# Shaping a nanobody against a bacterial tetraphosphatase

The target, a symmetrical bis(5'-nucleosyl)-tetraphosphatase from Eubacteriales: MTRDKMITRLKGKISATRLTHSFGVEYTAACLAMVHGEDVEKARIAGLLHDCAKGLPTKTKLEKARKHGLPVSKYEEKNPDMLHAKLGAYYARYKYDVVDQVILDAITYHTTGRPNMTLMDKIIFVADYIEPNRKMLPEMEEIRKEAFTDLDACVIHILKNTLDYLNRTTAEMDYMTQKTYDFYVVHNMEL

The starting nanobody: QVQLVESGGGLVQPGGSLRLSCVDSRSISRYWLMNWYRQAPGKERELVAALARTGVTGYADSVKGRFTISRDNAKNTVYLQMRDLKPEDTAVYYCNLKASIYDTNPPWGQGTQVTVSS

Predicted complex (target, then binder):
């Protein structure tokens, strides 16, 4: 599917603000791919489509995830908007003709990460957080510099800040985000 | 004061197996990160295995595939299963249990001696 056809379909599925964010992620991911040695066009496609299911109503996300046989965690049942990543990968495959599993996995895990992320997973995870249209979050200047100089340090920094935020604002732990963080801590331990 | 007791060490022949235990008088379910270290004579203490509360594990390259870290919350015990032991595995083994990402100085136990000799 051509980029123009993808954009035309996205315009019918997500808000103008979400589409602007999707363009930000597309080109931020492309720049990260150039620096870190990943396929630039695949990074663009993953970034462009990462939120393609975000426009669905909250209840509809849960209904569609179950209808399509996608696994739904306990956390996702209570927070169905998190399912946009899994649904996004499903629709990228079946509505946007994306067959590359590297792209589909990066979309699936762009919100939480996963243990032992691929380079594409890391690029999309980071690009979603840092793209230029984002509101300023704590330590964003440092995080944006890390994204282009030490991608793993950047991933760890984002995960720590995300978990710090979730721990202050909810009693329930996002198990996958915690599992992603634990992986990178355990594999980057220094005394 | 925290009381960590390592046990299960001993003298074993090369190729042998041992299972080390680390028992805490308190619940181990409180710990975020559960570690095994070792220190050979004249060497610095080194990390050999780690287990996060989420189940994520990590191993030093020198022990990968031979050592398995695990836990039993009901028995308040962290284990290190050691297989295919080699003379270079000879060391005092210590467990070190970290309560949170903010716990920068978790206490050490006395350790348990493992000696691999023919």
């Amino acid at each position: 599917m051509t980029r123009d056809k993808m954009i035309t379909r996205l315009k019918g599925k997500i808000s103008a603000t979400r589409l602007t964010h999707s363009f930000g992620v597309e080109y931020t991911a492309a720049c990260l791919a150039m620096v870190h040695g990943e396929d630039v066009e695949k990074a663009r496609i993953a970034g462009l489509l990462h939120d393609c299911a975000k426009g669905l109503p909250t209840k509809t996300k849960l209904e569609k995830a179950r209808k399509h046989g996608l696994p739904v965690s306990k956390y996702e049942e209570k927070n169905p908007d998190m399912l946009h990543a899994k649904l996004g990968a499903y629709y990228a495959r079946y509505k946007y003709d994306v067959v590359d599993q590297v792209i589909l996995d990066a979309i699936t895990y762009h919100t939480t990460g996963r243990p032992n992320m691929t380079l594409m997973d890391k690029i999309i995870f980071v690009a979603d957080y840092i793209e230029p249209n984002r509101k300023m979050l704590p330590e964003m200047e440092e995080i944006r510099k890390e994204a282009f100089t030490d991608l793993d340090a950047c991933v760890i920094h984002i995960l720590k800040n995300t978990l710090d935020y979730l721990n202050r604002t909810t009693a329930e732990m996002d198990y996958m985000t915690q599992k992603t963080y634990d992986f990178y801590v355990v594999h980057n331990m220094e005394l | 004061q925290v009381q960590l007791v390592e046990s299960g060490g001993g003298l074993v022949q090369p190729g042998g197996s041992l299972r080390l235990s680390c028992v805490d008088s308190r619940s181990i379910s409180r710990y975020w990160l559960m570690n095994w270290y070792r220190q050979a004579p004249g060497k610095e203490r080194e990390l050999v295995a780690a287990l996060a509360r989420t189940g994520v594990t990590g191993y030093a390259d020198s022990v990968k595939g031979r050592f398995t870290i695990s836990r039993d919350n009901a028995k308040n015990t962290v284990y290190l299963q050691m297989r295919d032991l080699k003379p270079e595995d000879t060391a005092v083994y210590y467990c070190n249990l970290k309560a949170s990402i903010y716990d920068t100085n978790p206490p050490w136990g006395q350790g348990t001696q493992v000696t691999v000799s023919s």

The site lay near the C-terminal end of the target sequence, on a helix running through Tyr175 to His187 and the tail from Met189 to Leu191, with Lys160 and Asp164 on a nearby helix. Residues are numbered sequentially along each chain, without an antibody numbering scheme. All structures and binding outcomes here were computed, not measured.

Each variant was made from the best design so far, called the parent, and compared with it.

## CDR2 along the target helix

In silico, the G58D variant's affinity fell far below the parent's. The binder's Gly58, in CDR2, had only grazed the target's Val186 and His187, and with aspartate there no reliable complex emerged. Placing a charge against a hydrophobic valine may have been costly.

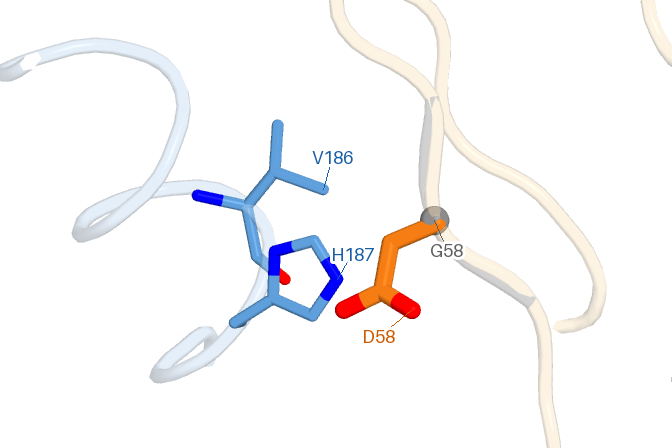
G58D laid onto the parent's pose near Val186 and His187, with the old residue in gray, the new in orange and the target's residues in blue. Each close-up shows one of several predicted models, with close polar atoms joined by dashes; the description keeps to bonds found in a majority of the models.

Upon G58L, the complex was predicted to form far less readily. Leucine might seem a natural partner for the target's Val186, yet the model found no convincing placement for the binder. Hydrophobicity alone was apparently not enough here.

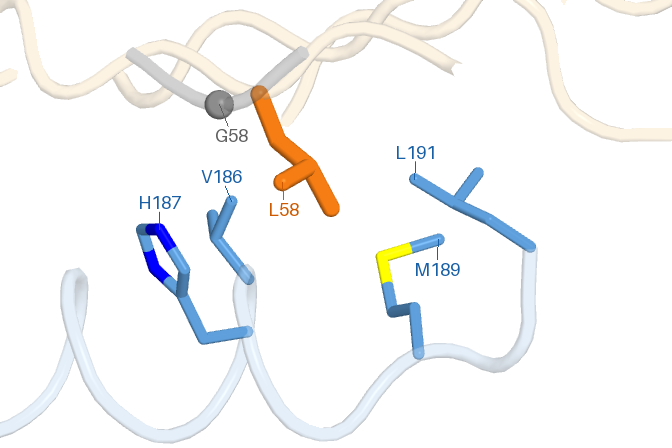
G58L beside the target's Val186, His187, Met189 and Leu191.

Next came A52P+V56S+T57S, which gave a much looser binder in the model. The binder's Ala52 had rested on the target's Asp182, Val56 had covered Lys179, Asp182, Phe183 and Val186, and Thr57 had brushed Val186 and His187. No dependable pose remained. Serine offers less nonpolar surface than valine, and proline constrains the backbone, but the effects could not be separated.

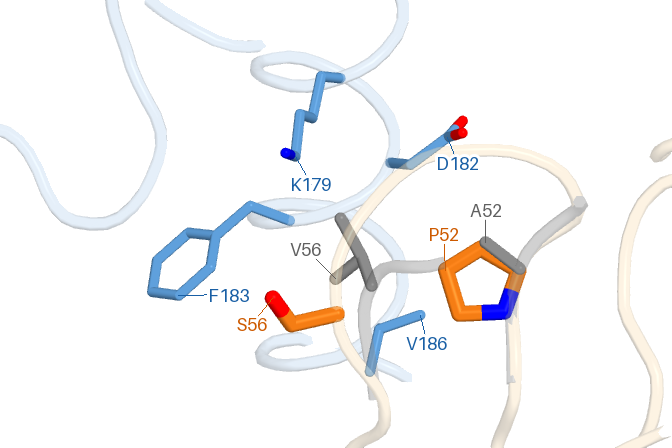
V56S and A52P laid onto the parent's pose, with the target's Lys179, Asp182, Phe183 and Val186.

For G58H, the computed verdict was strongly unfavorable. Glycine's light touch on the target's Val186 and His187 gave way to an uncertain complex. A rigid ring may have been hard to fit there, though the contacts did not establish a cause.

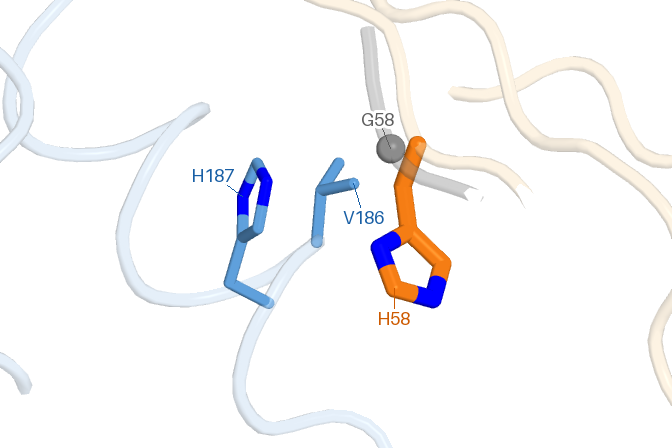
G58H next to the target's Val186 and His187.

## The loops around Tyr181 and Asp182

With R30N+W32Y+I101L, the interface was predicted to bind far worse. In CDR1, Arg30 had made no steady contact, while Trp32 had lain against the target's Tyr181 and Val185 and hydrogen-bonded to Asp182. Ile101, in CDR3, had also leaned on Tyr181. The variant had no trustworthy pose. Losing tryptophan's broad ring and NH donor was a plausible cause, although that change was never tested alone.

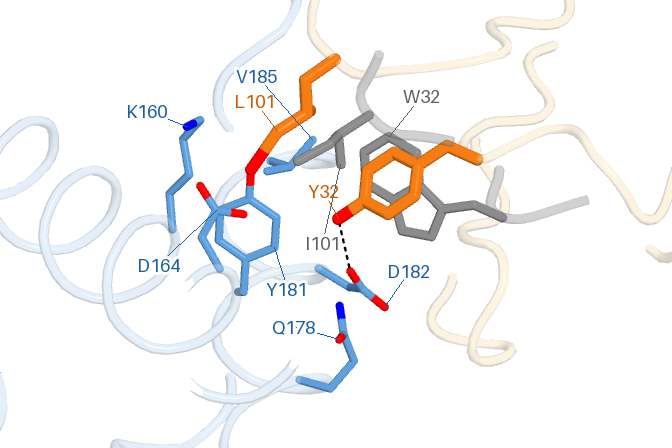
W32Y and I101L among target residues including Tyr181, Asp182 and Val185.

Predicted affinity after A52T+I101V+T104K stood above the parent's. The binder's Thr52 kept alanine's packing on the target's Asp182 and added a hydrogen bond, as suits a hydroxyl facing a carboxylate. Val101 touched Tyr181 more lightly than isoleucine had and grazed Lys160, while position 104 still made no steady contact. The binder's Tyr102 also gained packing and a hydrogen bond with the target's Lys160. All three changes were carried forward in the new parent.

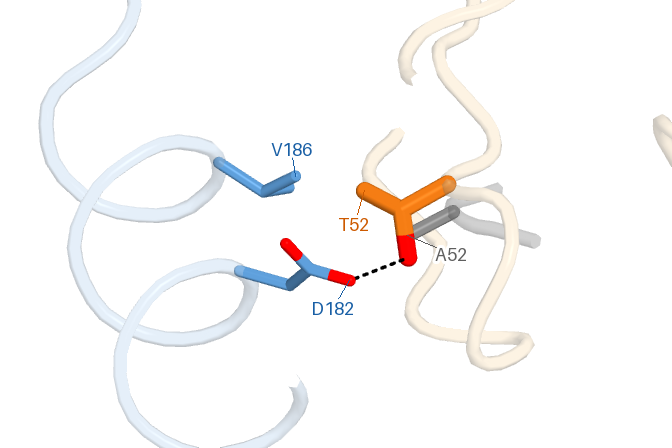
A52T with the target's Asp182 and Val186.

In silico, the T52A+T54S+P106G variant's affinity dropped steeply. Besides removing the hydroxyl at 52, it trimmed the binder's Thr54, which had hydrogen-bonded to the target's Asp182, made a backbone hydrogen bond with Tyr175, and nestled against both as well as Gln178 and Lys179. Pro106, in CDR3, had no steady contact. No clear pose survived, perhaps through lost packing, a floppier loop, or both.

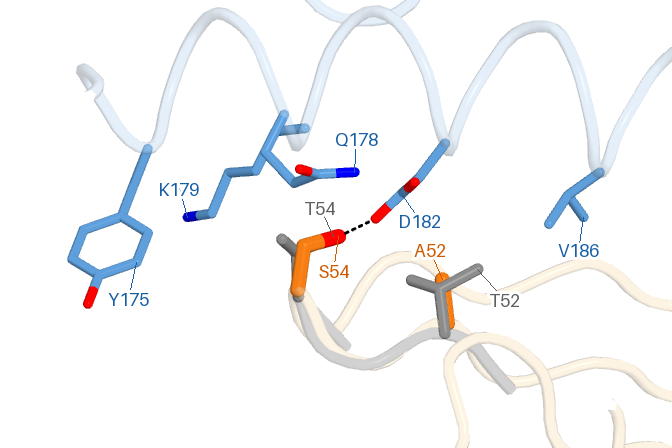
T54S and T52A with the target's Tyr175, Gln178, Lys179, Asp182 and Val186.

Upon T54N, the modelled complex formed much less readily, and the binder could not be placed with confidence. Asparagine can donate hydrogen bonds too, but it has a different reach and lacks threonine's methyl group. The niche between the target's Tyr175 and Asp182 seemed to need shape as well as polarity.

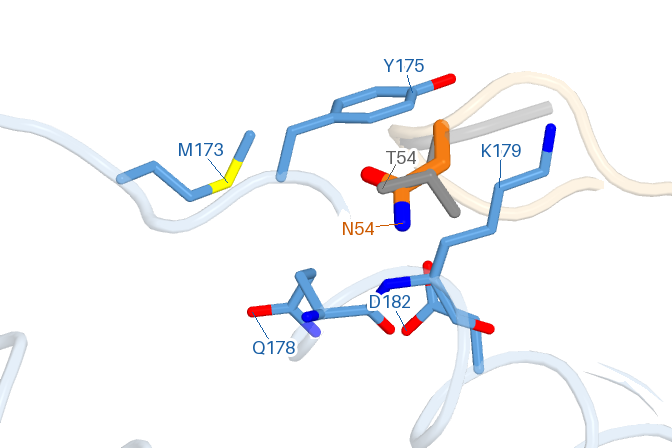
T54N laid onto the parent's pose, near the target's Tyr175, Gln178, Lys179 and Asp182.

T52A by itself gave a looser predicted binder than the parent. Alanine still sat against the target's Asp182 but could not hydrogen-bond to it, and the binder's Tyr102 lost its bond to Lys160. This reversal isolated Thr52 as a contributor to the earlier gain. Its milder cost also suggested that T54S, P106G or both had added to the triple variant's decline.

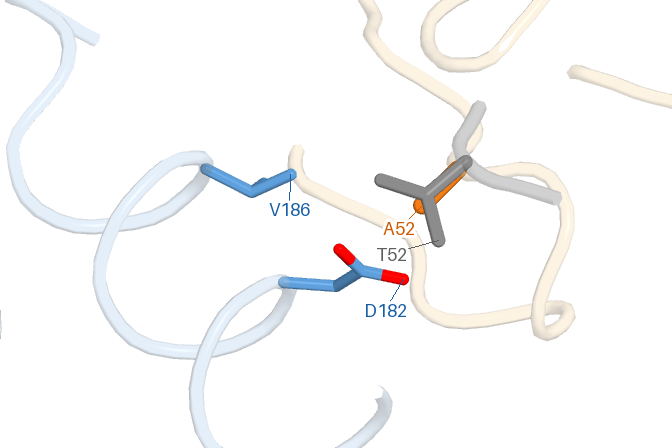
T52A facing the target's Asp182 and Val186.

Looking at L33Y+N35I+T52N, the computed verdict was heavily unfavorable. In CDR1, Leu33 had pressed against the target's Met189 and Asn35 had just reached it, while Thr52 had held Asp182. The model settled on no firm arrangement. The larger side chains at 33 and 52 could have crowded the interface, but no single change could be blamed.

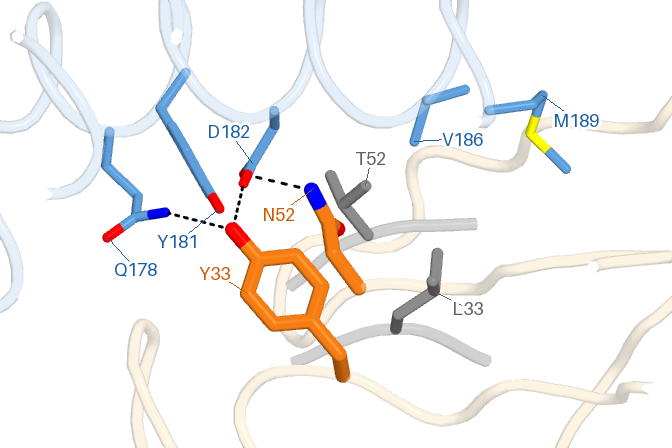
L33Y and T52N with target residues including Tyr181, Asp182 and Met189.

For T52L, the interface was expected to bind much worse, and no credible pose was found. Leucine replaced the binder's hydroxyl with nonpolar bulk beside the target's Asp182. Since alanine had lost the same hydrogen bond at less cost, size was probably part of the problem.

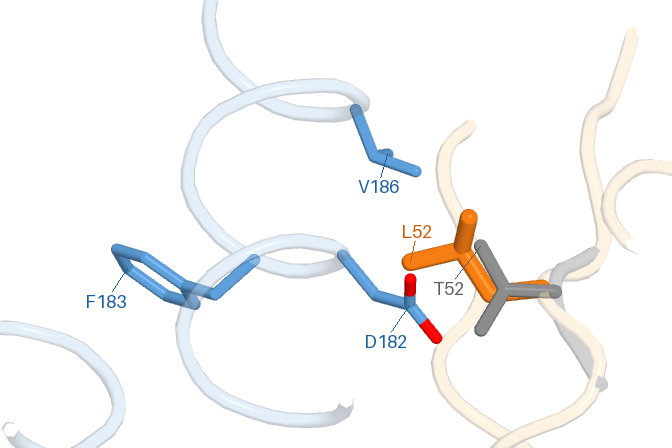
T52L laid onto the parent's pose, with the target's Asp182, Phe183 and Val186.

## The edges of the CDR2 patch

Modelled affinity after G58N stood about level with the parent's. In this parent, Gly58 had skimmed the target's Val186 and Leu191. Asparagine hydrogen-bonded to the Val186 backbone and packed against Val186, His187 and Leu191, but the binder's Val56 lost its own packing on Val186. Gain and loss may have cancelled, and the change was not kept.

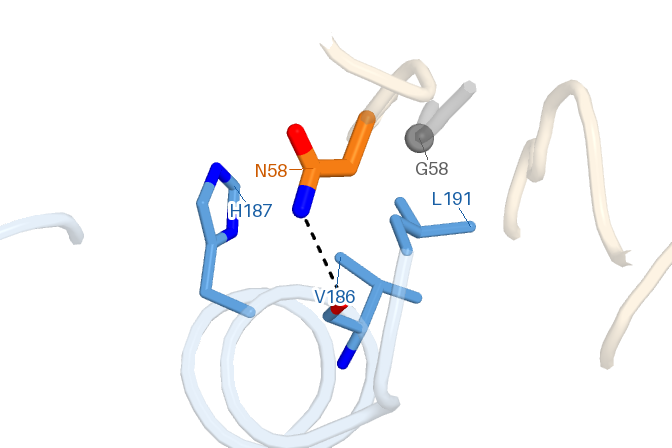
G58N with the target's Val186, His187 and Leu191.

In silico, the T54Y variant's affinity declined sharply. Threonine's network with the target's Tyr175, Gln178, Lys179 and Asp182 gave way to an unresolved complex. Tyrosine also has a hydroxyl, but at the far end of a large ring, probably out of position for Asp182.

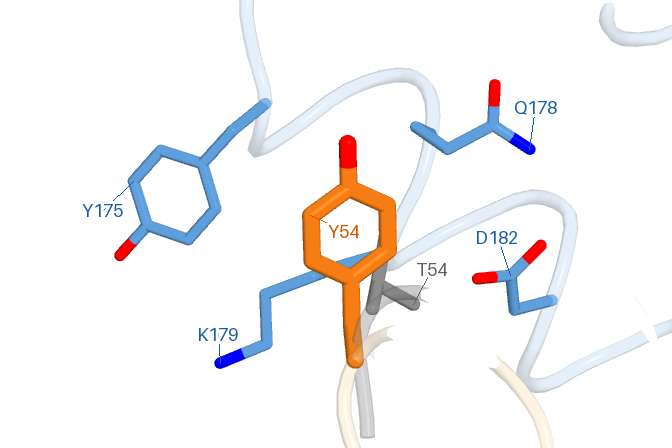
T54Y among the target's Tyr175, Gln178, Lys179 and Asp182.

Upon G58S, the complex was predicted to form far less readily, with no secure pose near the target's Val186 and Leu191. Bulk could not explain this, since the larger asparagine had been tolerated. Perhaps a side chain at 58 carried a cost that only asparagine's backbone bond repaid, but the contacts left this open.

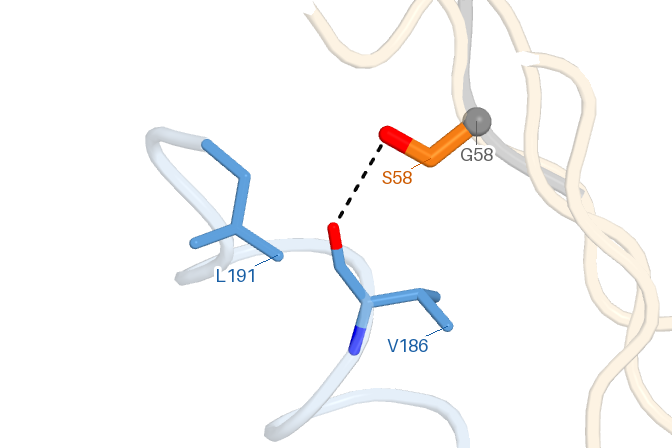
G58S beside the target's Val186 and Leu191.

## The target's tail and the helix rim

L33P+A50Q+Y59A made a looser binder in the prediction, and one that docked differently. The binder's position 33 left the target's Met189 for Tyr181 and Val185. In CDR2, Gln50 kept alanine's contact with Met189, added Leu191, and hydrogen-bonded to the backbone of Glu190 and Leu191. Position 59 brushed Leu191 both before and after. The new bonds apparently did not make up for the shifted pose.

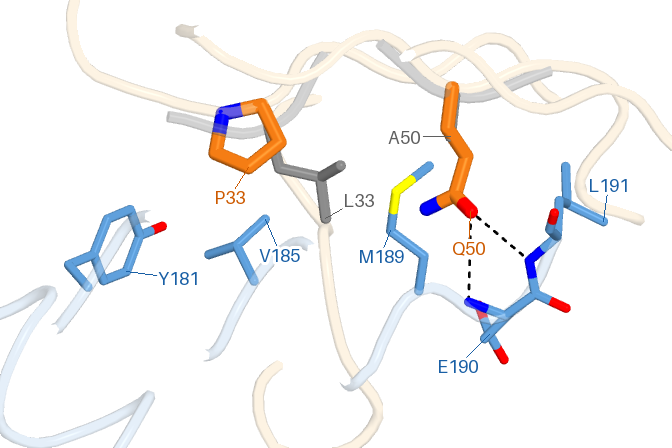
A50Q and L33P, with the parent laid onto the new pose, near the target's Tyr181, Val185, Met189, Glu190 and Leu191.

For N35M, the computed verdict was favorable. The binder's Asn35 had hardly reached the target's Met189, whereas methionine packed against it. A longer, flexible, nonpolar side chain likely suited this hydrophobic partner better than a short amide. This variant became the parent.

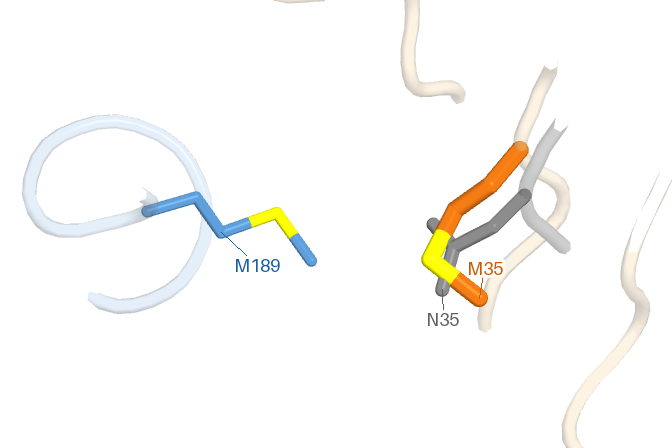
N35M with the target's Met189.

With R53I, the interface was predicted to bind better. Arg53, in CDR2, had only grazed the target's Asp182, and isoleucine lightly touched Gln178 and Asp182. The binder's Tyr102 meanwhile lost its packing and hydrogen bond with Lys160, so the contacts did not explain the gain. The change was carried forward.

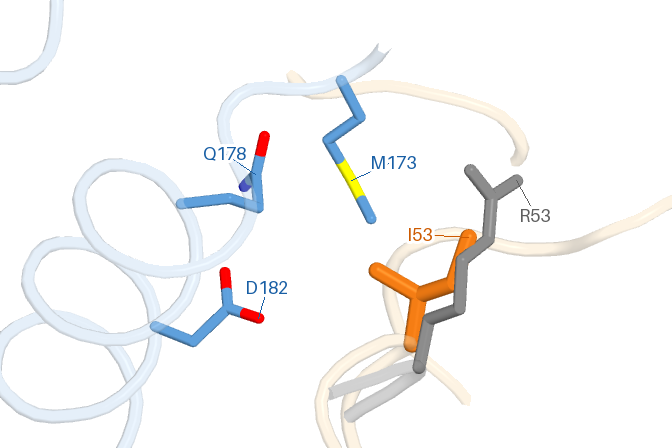
R53I near the target's Met173, Gln178 and Asp182.

Computed affinity after A50L stood far below the parent's. The binder's Ala50 had by then made only slight contact with the target's Met189, and leucine yielded no well-defined complex. Its branched side chain may have crowded the space beside the target's tail.

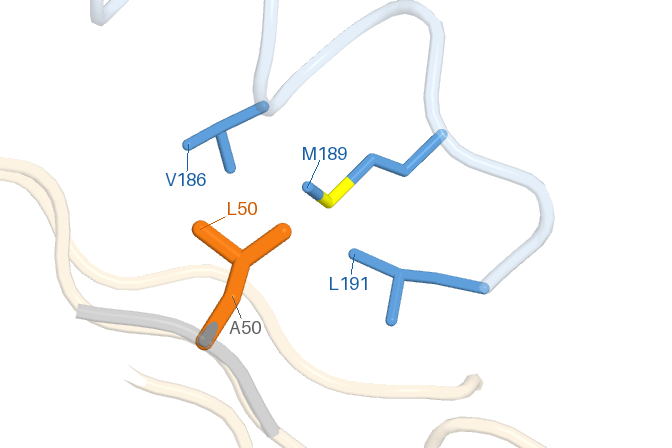
A50L laid onto the parent's pose, with the target's Val186, Met189 and Leu191.

## The whole interface

The best design carried N35M+A52T+R53I+I101V+T104K. It was predicted to bind far better than the starting nanobody, although confidence in its modelled interface was only moderate.

Its sequence: QVQLVESGGGLVQPGGSLRLSCVDSRSISRYWLMMWYRQAPGKERELVAALTITGVTGYADSVKGRFTISRDNAKNTVYLQMRDLKPEDTAVYYCNLKASVYDKNPPWGQGTQVTVSS

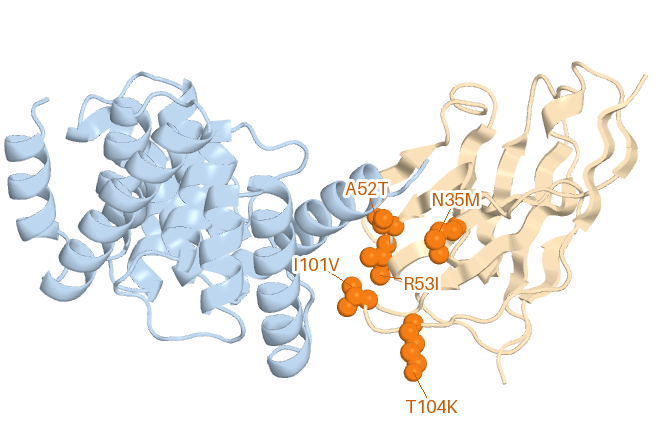
The whole final complex, with the target in pale blue, the binder in pale orange and the side chains that differ from the start as orange spheres.

The predictions favored a binder centered on the target's Asp182, with hydrogen bonds from Trp32 and from compact threonines at 52 and 54. Nonpolar packing surrounded that center: Val56 over Lys179, Phe183 and Val186, Trp32 and Val101 against Tyr181, and Leu33, Met35 and the framework's Leu47 around Met189. The binder's Tyr102 bonded to Asp164, while its contact with Lys160 appeared dispensable. Isoleucine was preferred to arginine at 53, for unclear reasons.

The same predictions argued against leucine at 50 or 52, against replacing Thr54, and against every residue tried at 58 except glycine and asparagine. Changes to Trp32, Leu33 and Val56 fared poorly too, though only in combinations. The gains that could be explained came from a small hydroxyl facing Asp182 and a flexible hydrophobic side chain reaching Met189.